Side-chain swaps in an antibody Fv against a DUF6922 domain-containing protein

The target was a DUF6922 domain-containing protein from Bacteroidota, with the sequence: MELSAFIFWDTDYTKIDWQKKARYVLERVVMFGTANDWRTSLKYYGKEKILSELQQSKILDAKCVSFLSCIFNVPKEDFRCYTNNQSENIHWNF

The starting Fv, numbered sequentially along each chain, was: VH: QVQLVQSGAEVKKPGASVKVSCKASGYNFLIDETNWMRQAPGQGLEWMGWILPVFGLKTYADKFQGRVTFTLDTSISTAYMELSRLRSDDTAVYYCARDGSSSPTTIEYWGQGTLVTVSS VL: DVVMTQSPLSLPVTLGQPASISCRSSQSLSDNDPNNAVHWYLQKPGQSPQLLIYLISNRASGVPDRFSGSGSGTDFTLKISRVEAEDVGVYYCMQDNGDTYTFGQGTKLEIK

Predicted starting complex, target first:
């Protein structure tokens, strides 16, 4: 697994456990990663794992939720970040 | 059910180009890689490259760099492979294949193949 | 560039007997990394290839348990414990380095 190290600024990149920390890794890839980082993550985790982990994320912004909703063809309401933001009266740009 | 349906057989002269289509259905075309392979008569499989639609990322095998082009029409879930400056040794069955988006993520589902014959 | 070398290239087998196909990589491959592995395909006569084994040793869905894969480093093996008539075809190993793919030359399995 080779991802852009700069998106993991808050930890030791060489010690990341790609399996145990999958949600953290995927959050950083979708928020700050390159297109190649996304492709590498798709091959490593698979579509189903990525979707299930990111649906449970507490930290995705509106652009990331809209992107994921579009490419996975699932409603935004399936994302915890969307539901939480609606109850906190935060407007999504998409 | 996953399907990849390719365009029909083609006969070309040396120096021409060919464009093979691969229409996908039954899966998320945007996030799954499409791979291209070929197989000359009586010979083994040869990987030509992949394209990932969501970002238009692509890689060509070194042997085909400069002669092959992958393109997409995402509105009809179709990938295209164009091979230029054809030679007689480009006669082969050309395959598209889906690289799966679930674990394992490798080449899993193949089109039916397209015979391209290059003869003078 | 990785080169995948298969042996034998032709494998006549009596029905019900075991078969073994070897694949050697020109470079050592990481085990347990889905982005750097060896996979096995079967192309039956007149058909497109089908996935048999992924990540060295995992059977694809619907593949009978008489098929098994093993290996590490540069040497990989596909085994069929008891060959059946439906197993006829050409077997390919494929190296996946996370970015590119390389097929072996193929092994033609035939019933004697």

All structures and binding effects described here were computed, and none was measured.

1. With asparagine in place of light-chain Asp33, the target was predicted to be held about as tightly as by the starting design, which remained the reference. In CDR-L1, the aspartate had hydrogen-bonded to the backbone of target Met1, whereas the neutral amide only grazed that residue. Neither the bond nor the charge appeared to matter much.

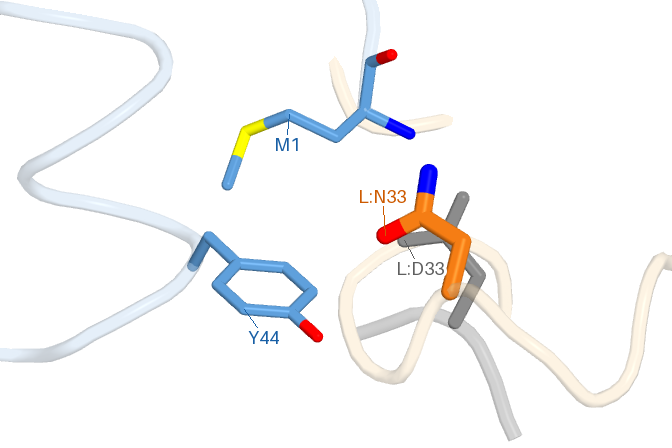
Asparagine (orange) in place of light-chain Asp33 (gray), with target Met1 and Tyr44 (blue). Here and below, any dashes link polar atoms that lie close in one sampled model; the discussion ignores those that don't recur across predictions.

2. With glutamate in place of heavy-chain Ser102, modelled engagement with the target remained roughly steady. This CDR-H3 serine had only brushed target Gly46, Lys47 and Glu48, and the glutamate found no lasting partner. Elsewhere, heavy-chain Glu33 gained a salt bridge to target Lys43 while other contacts with that lysine lapsed. The swap was not kept.

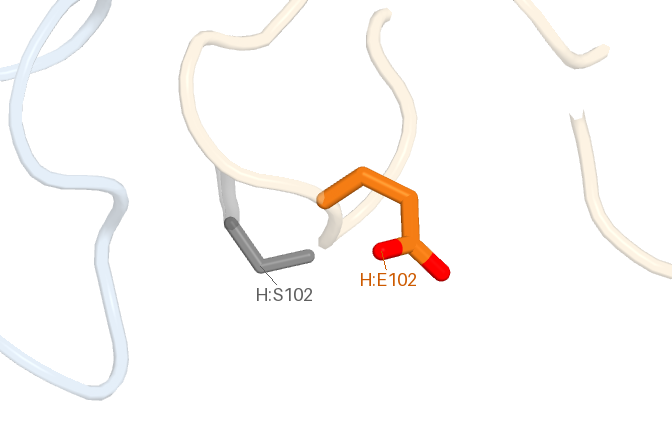
Glutamate in place of heavy-chain Ser102, with the old binder laid onto the new pose and no target residue near enough to draw.

3. For glutamate in place of heavy-chain Asp99, computed binding stayed about level, and the reference stood. Both acids formed a salt bridge from CDR-H3 to target Lys43, suggesting that the flexible lysine could accommodate either length.

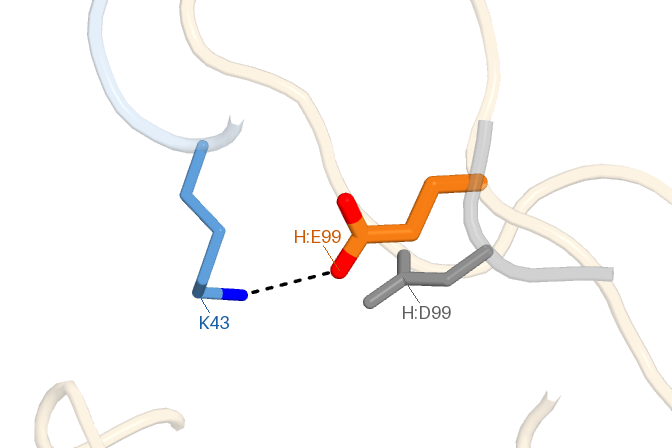
Glutamate in place of heavy-chain Asp99, with target Lys43.

4. Applied together, tyrosine in place of heavy-chain Ile31 and phenylalanine in place of heavy-chain Leu57 were predicted to be severely detrimental to binding. The isoleucine in CDR-H1 had rested against target Lys47, Ile71 and Phe72, and the leucine in CDR-H2 against target Ala35 and Asn36. The variant could not be placed reliably and was dropped. The rings may have crowded these helical surfaces, but neither swap could be blamed individually.

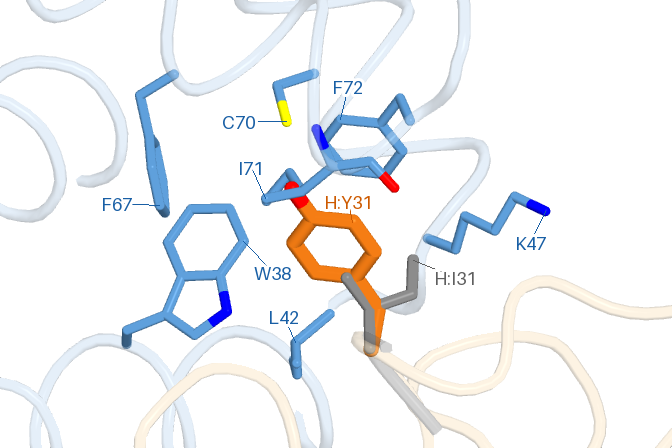
Tyrosine in place of heavy-chain Ile31, laid onto the earlier pose, with target residues including Leu42, Lys47, Ile71 and Phe72.

5. The variant with aspartate in place of heavy-chain Ser101 and leucine in place of light-chain Gly98 was expected to bind about as well as the reference. The aspartate traded a backbone hydrogen bond with target Lys47 for a salt bridge. The leucine kept glycine's backbone bond to target Arg39 and added packing against target Lys43. Hydrogen bonds lost elsewhere, to target Thr40 and Lys43, may have offset these gains, and neither swap was retained.

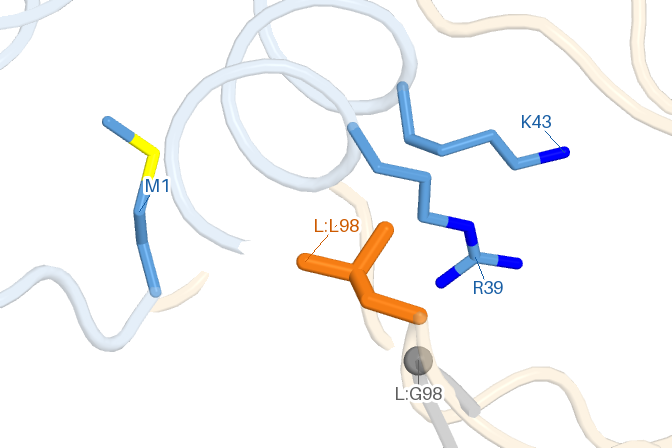
Leucine in place of light-chain Gly98, with target Met1, Arg39 and Lys43.

6. Had isoleucine in place of heavy-chain Phe55 been adopted, the target would, by prediction, have been held far more weakly. The CDR-H2 ring had lain against target Ala35, Trp38 and Phe67, and without it no dependable pose emerged. Hydrophobicity alone seemed insufficient, perhaps because a short, branched side chain could not cover this aromatic patch.

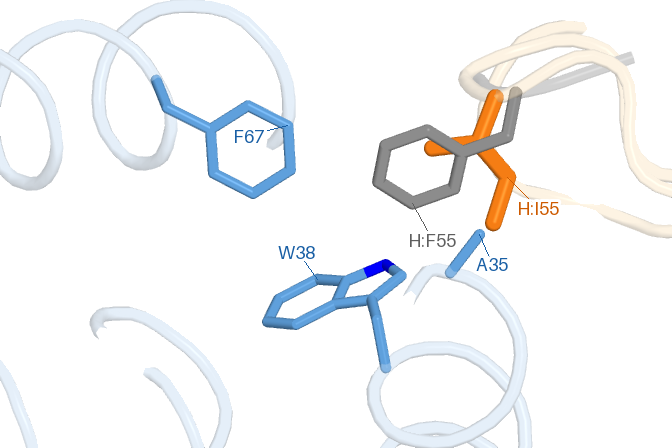
Isoleucine in place of heavy-chain Phe55, with target Ala35, Trp38 and Phe67.

7. With glutamate in place of heavy-chain Thr105, predicted engagement faded, and the swap was discarded. The CDR-H3 threonine had leaned on target Lys43 and hydrogen-bonded to its backbone. An acid might seem suited to a neighbouring lysine, but a carboxylate cannot donate a hydrogen bond as a hydroxyl can. That explanation stayed tentative because the variant's pose was uncertain.

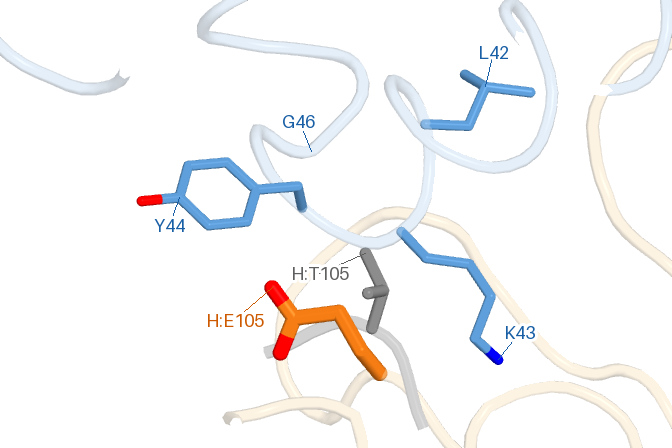
Glutamate in place of heavy-chain Thr105, with target Leu42, Lys43, Tyr44 and Gly46.

8. For leucine in place of heavy-chain Ile31, computed binding went up, and the variant became the reference. Leucine preserved the contacts with target Lys47, Ile71 and Phe72 and also reached target Leu42, as did heavy-chain Leu52. Moving the branch point outward without adding bulk probably suited this largely nonpolar surface. The gain came despite lost backbone hydrogen bonds to target Thr40 and Lys43.

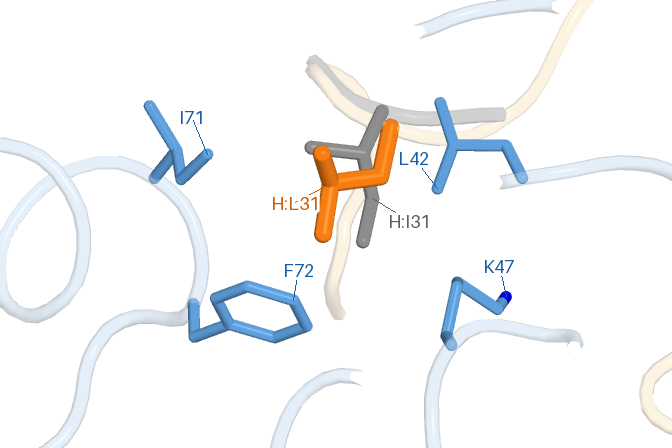
Leucine in place of heavy-chain Ile31, with target Leu42, Lys47, Ile71 and Phe72.

9. Applied to this reference, tyrosine in place of heavy-chain Phe55 was predicted to be detrimental to binding. The ring still met target Ala35, Trp38 and Phe67, although heavy-chain Leu52 lost touch with target Leu42. Placing a polar hydroxyl in hydrophobic surroundings may have carried a cost, and phenylalanine stayed.

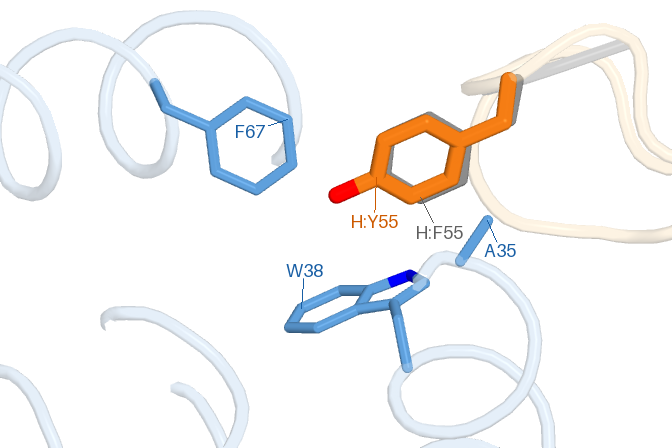
Tyrosine in place of heavy-chain Phe55, with target Ala35, Trp38 and Phe67.

10. The variant with aspartate in place of heavy-chain Thr106 was expected to bind worse and was set aside. Threonine had scarcely reached target Lys43, whereas aspartate formed salt bridges with both target Arg39 and Lys43. However, heavy-chain Asp99 lost its own bridge to that lysine. The added acid may have competed with existing ones, gaining too little to repay the cost of shedding water.

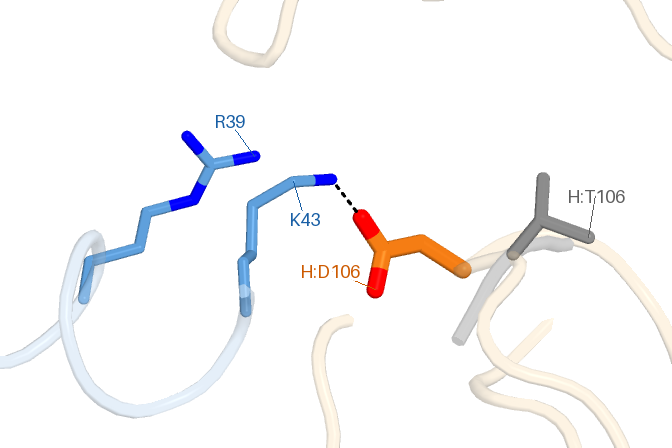
Aspartate in place of heavy-chain Thr106, with target Arg39 and Lys43 and the old binder laid onto the new pose.

11. With phenylalanine in place of light-chain Asn35, the target was predicted to be held more tightly. In the reference, this CDR-L1 asparagine had only skimmed target Thr40 and Lys43. The ring settled against both, along with target Met1 and Tyr44, and heavy-chain Pro104 also met that tyrosine. Filling a loosely occupied space probably explained the gain, and the swap joined heavy-chain Leu31 in the reference.

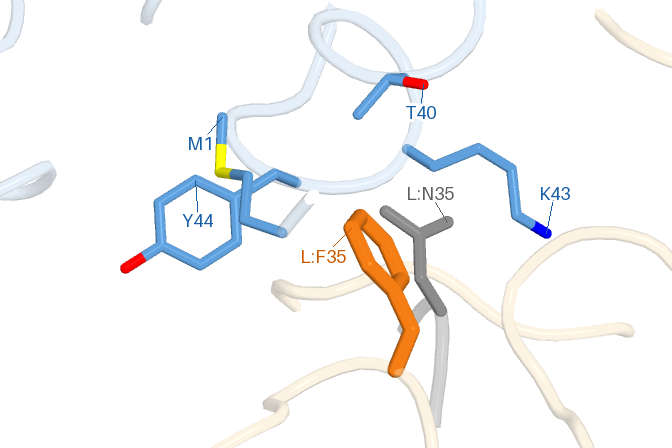
Phenylalanine in place of light-chain Asn35, with target Met1, Thr40, Lys43 and Tyr44.

12. With tryptophan in place of heavy-chain Leu31, modelled engagement faded sharply. Leucine had fitted among target Leu42, Lys47, Ile71 and Phe72, but the variant yielded no trustworthy pose. The indole was probably too large, a reading consistent with the earlier pair of swaps that put tyrosine here. Leucine was retained.

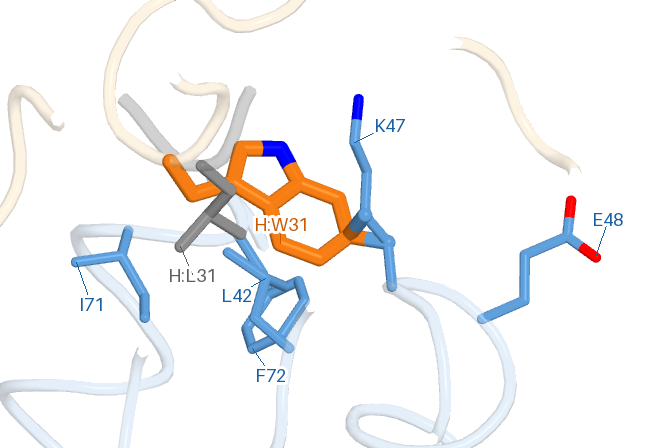
Tryptophan in place of heavy-chain Leu31, with target Leu42, Lys47, Glu48, Ile71 and Phe72.

13. For aspartate in place of heavy-chain Glu33 together with glycine in place of heavy-chain Ser103, computed binding hardly moved. The shorter acid kept the salt bridge to target Arg39 but lost that to target Lys43. Serine's hydrogen bond to the backbone of target Tyr44 gave way to a backbone bond between glycine and target Tyr45. New CDR-H3 contacts with target Lys43, Lys47 and Glu48 may have compensated for the missing bridge. Neither swap was carried forward.

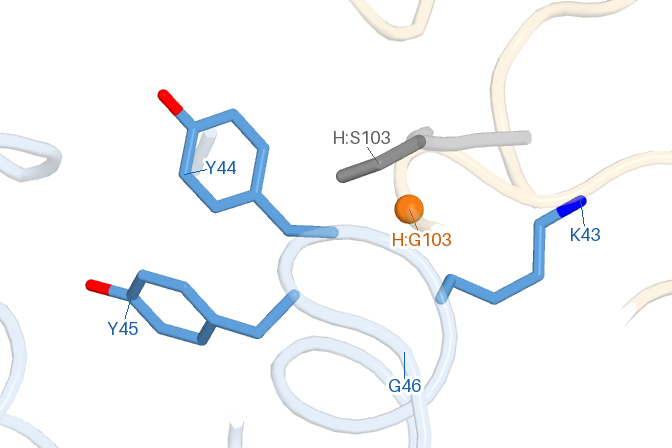
Glycine in place of heavy-chain Ser103, with target Lys43, Tyr44, Tyr45 and Gly46.

14. Applied to the reference, glycine in place of heavy-chain Leu30 was predicted to harm binding and was not adopted. The leucine had made only glancing contact with target Ile71, and glycine made no stable contact, while neighbouring heavy-chain Leu31 parted from target Leu42. With so little direct contact at stake, a loosening of CDR-H1 was a plausible cause.

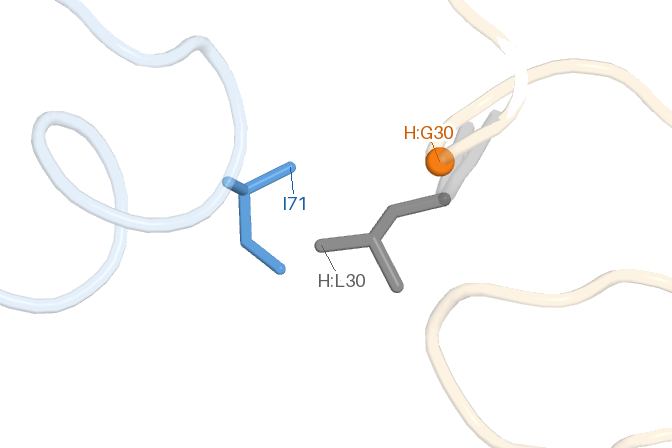
Glycine in place of heavy-chain Leu30, with target Ile71.

15. The variant with glycine in place of heavy-chain Pro104 and lysine in place of light-chain Asn58 was expected to bind better, and it became the reference. Proline's packing against target Tyr44 disappeared, and the CDR-L2 position had no persistent target contact before or after. Heavy-chain Ser101 gained a hydrogen bond to target Lys43, and heavy-chain Ser102 gained packing against target Leu42 and a backbone bond with target Lys47. Meanwhile, heavy-chain Leu31 and Leu52 left target Leu42, and heavy-chain Glu33 lost its bridge to target Lys43. CDR-H3 may have settled more favourably, but neither swap could be credited alone.

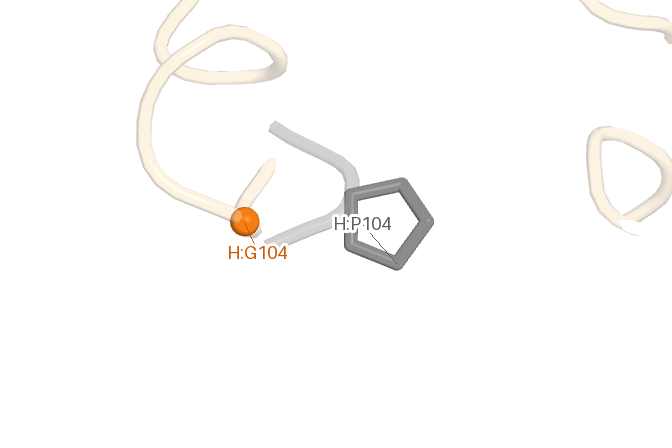
Glycine in place of heavy-chain Pro104, with the old binder laid onto the new pose and no target residue near enough to draw.

The best design combined heavy-chain Leu31 and Gly104 with light-chain Phe35 and Lys58. It had a confidently modelled interface and was predicted to bind far better than the start. Its sequence was: VH: QVQLVQSGAEVKKPGASVKVSCKASGYNFLLDETNWMRQAPGQGLEWMGWILPVFGLKTYADKFQGRVTFTLDTSISTAYMELSRLRSDDTAVYYCARDGSSSGTTIEYWGQGTLVTVSS VL: DVVMTQSPLSLPVTLGQPASISCRSSQSLSDNDPFNAVHWYLQKPGQSPQLLIYLISKRASGVPDRFSGSGSGTDFTLKISRVEAEDVGVYYCMQDNGDTYTFGQGTKLEIK

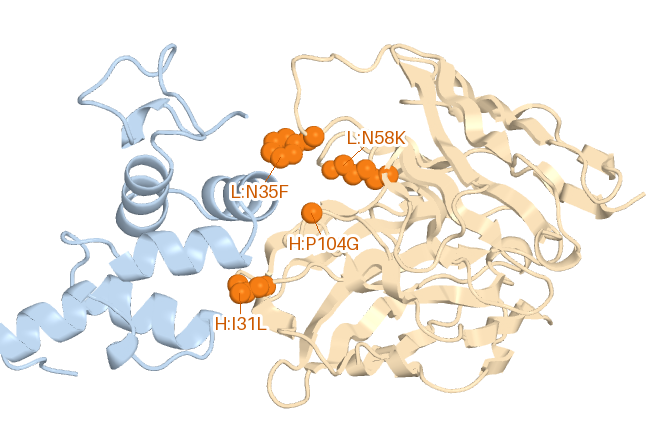
The whole final complex, with the target pale blue, the binder pale orange and side chains that differ from the start as orange spheres.

Overall, the predictions favoured well-fitted nonpolar side chains at three sites. These were leucine at heavy-chain 31 against target Lys47, Ile71 and Phe72; phenylalanine at heavy-chain 55 against target Ala35, Trp38 and Phe67; and phenylalanine at light-chain 35 against target Met1, Thr40, Lys43 and Tyr44. Around them in the final model, heavy-chain Glu33 and light-chain Asp99 paired with target Arg39, heavy-chain Asp32 paired with target Lys47, and CDR-H3 serines supplied hydrogen bonds.

In the heavy chain, the predictions argued against a bulky ring at 31, isoleucine or tyrosine at 55, and glycine at 30. They also gave no reward for extra acids in CDR-H3, despite the basic target residues nearby. Variants with an acid at heavy-chain 101 or 102 were computed to bind about as well as their reference, and those with one at 105 or 106 to bind worse.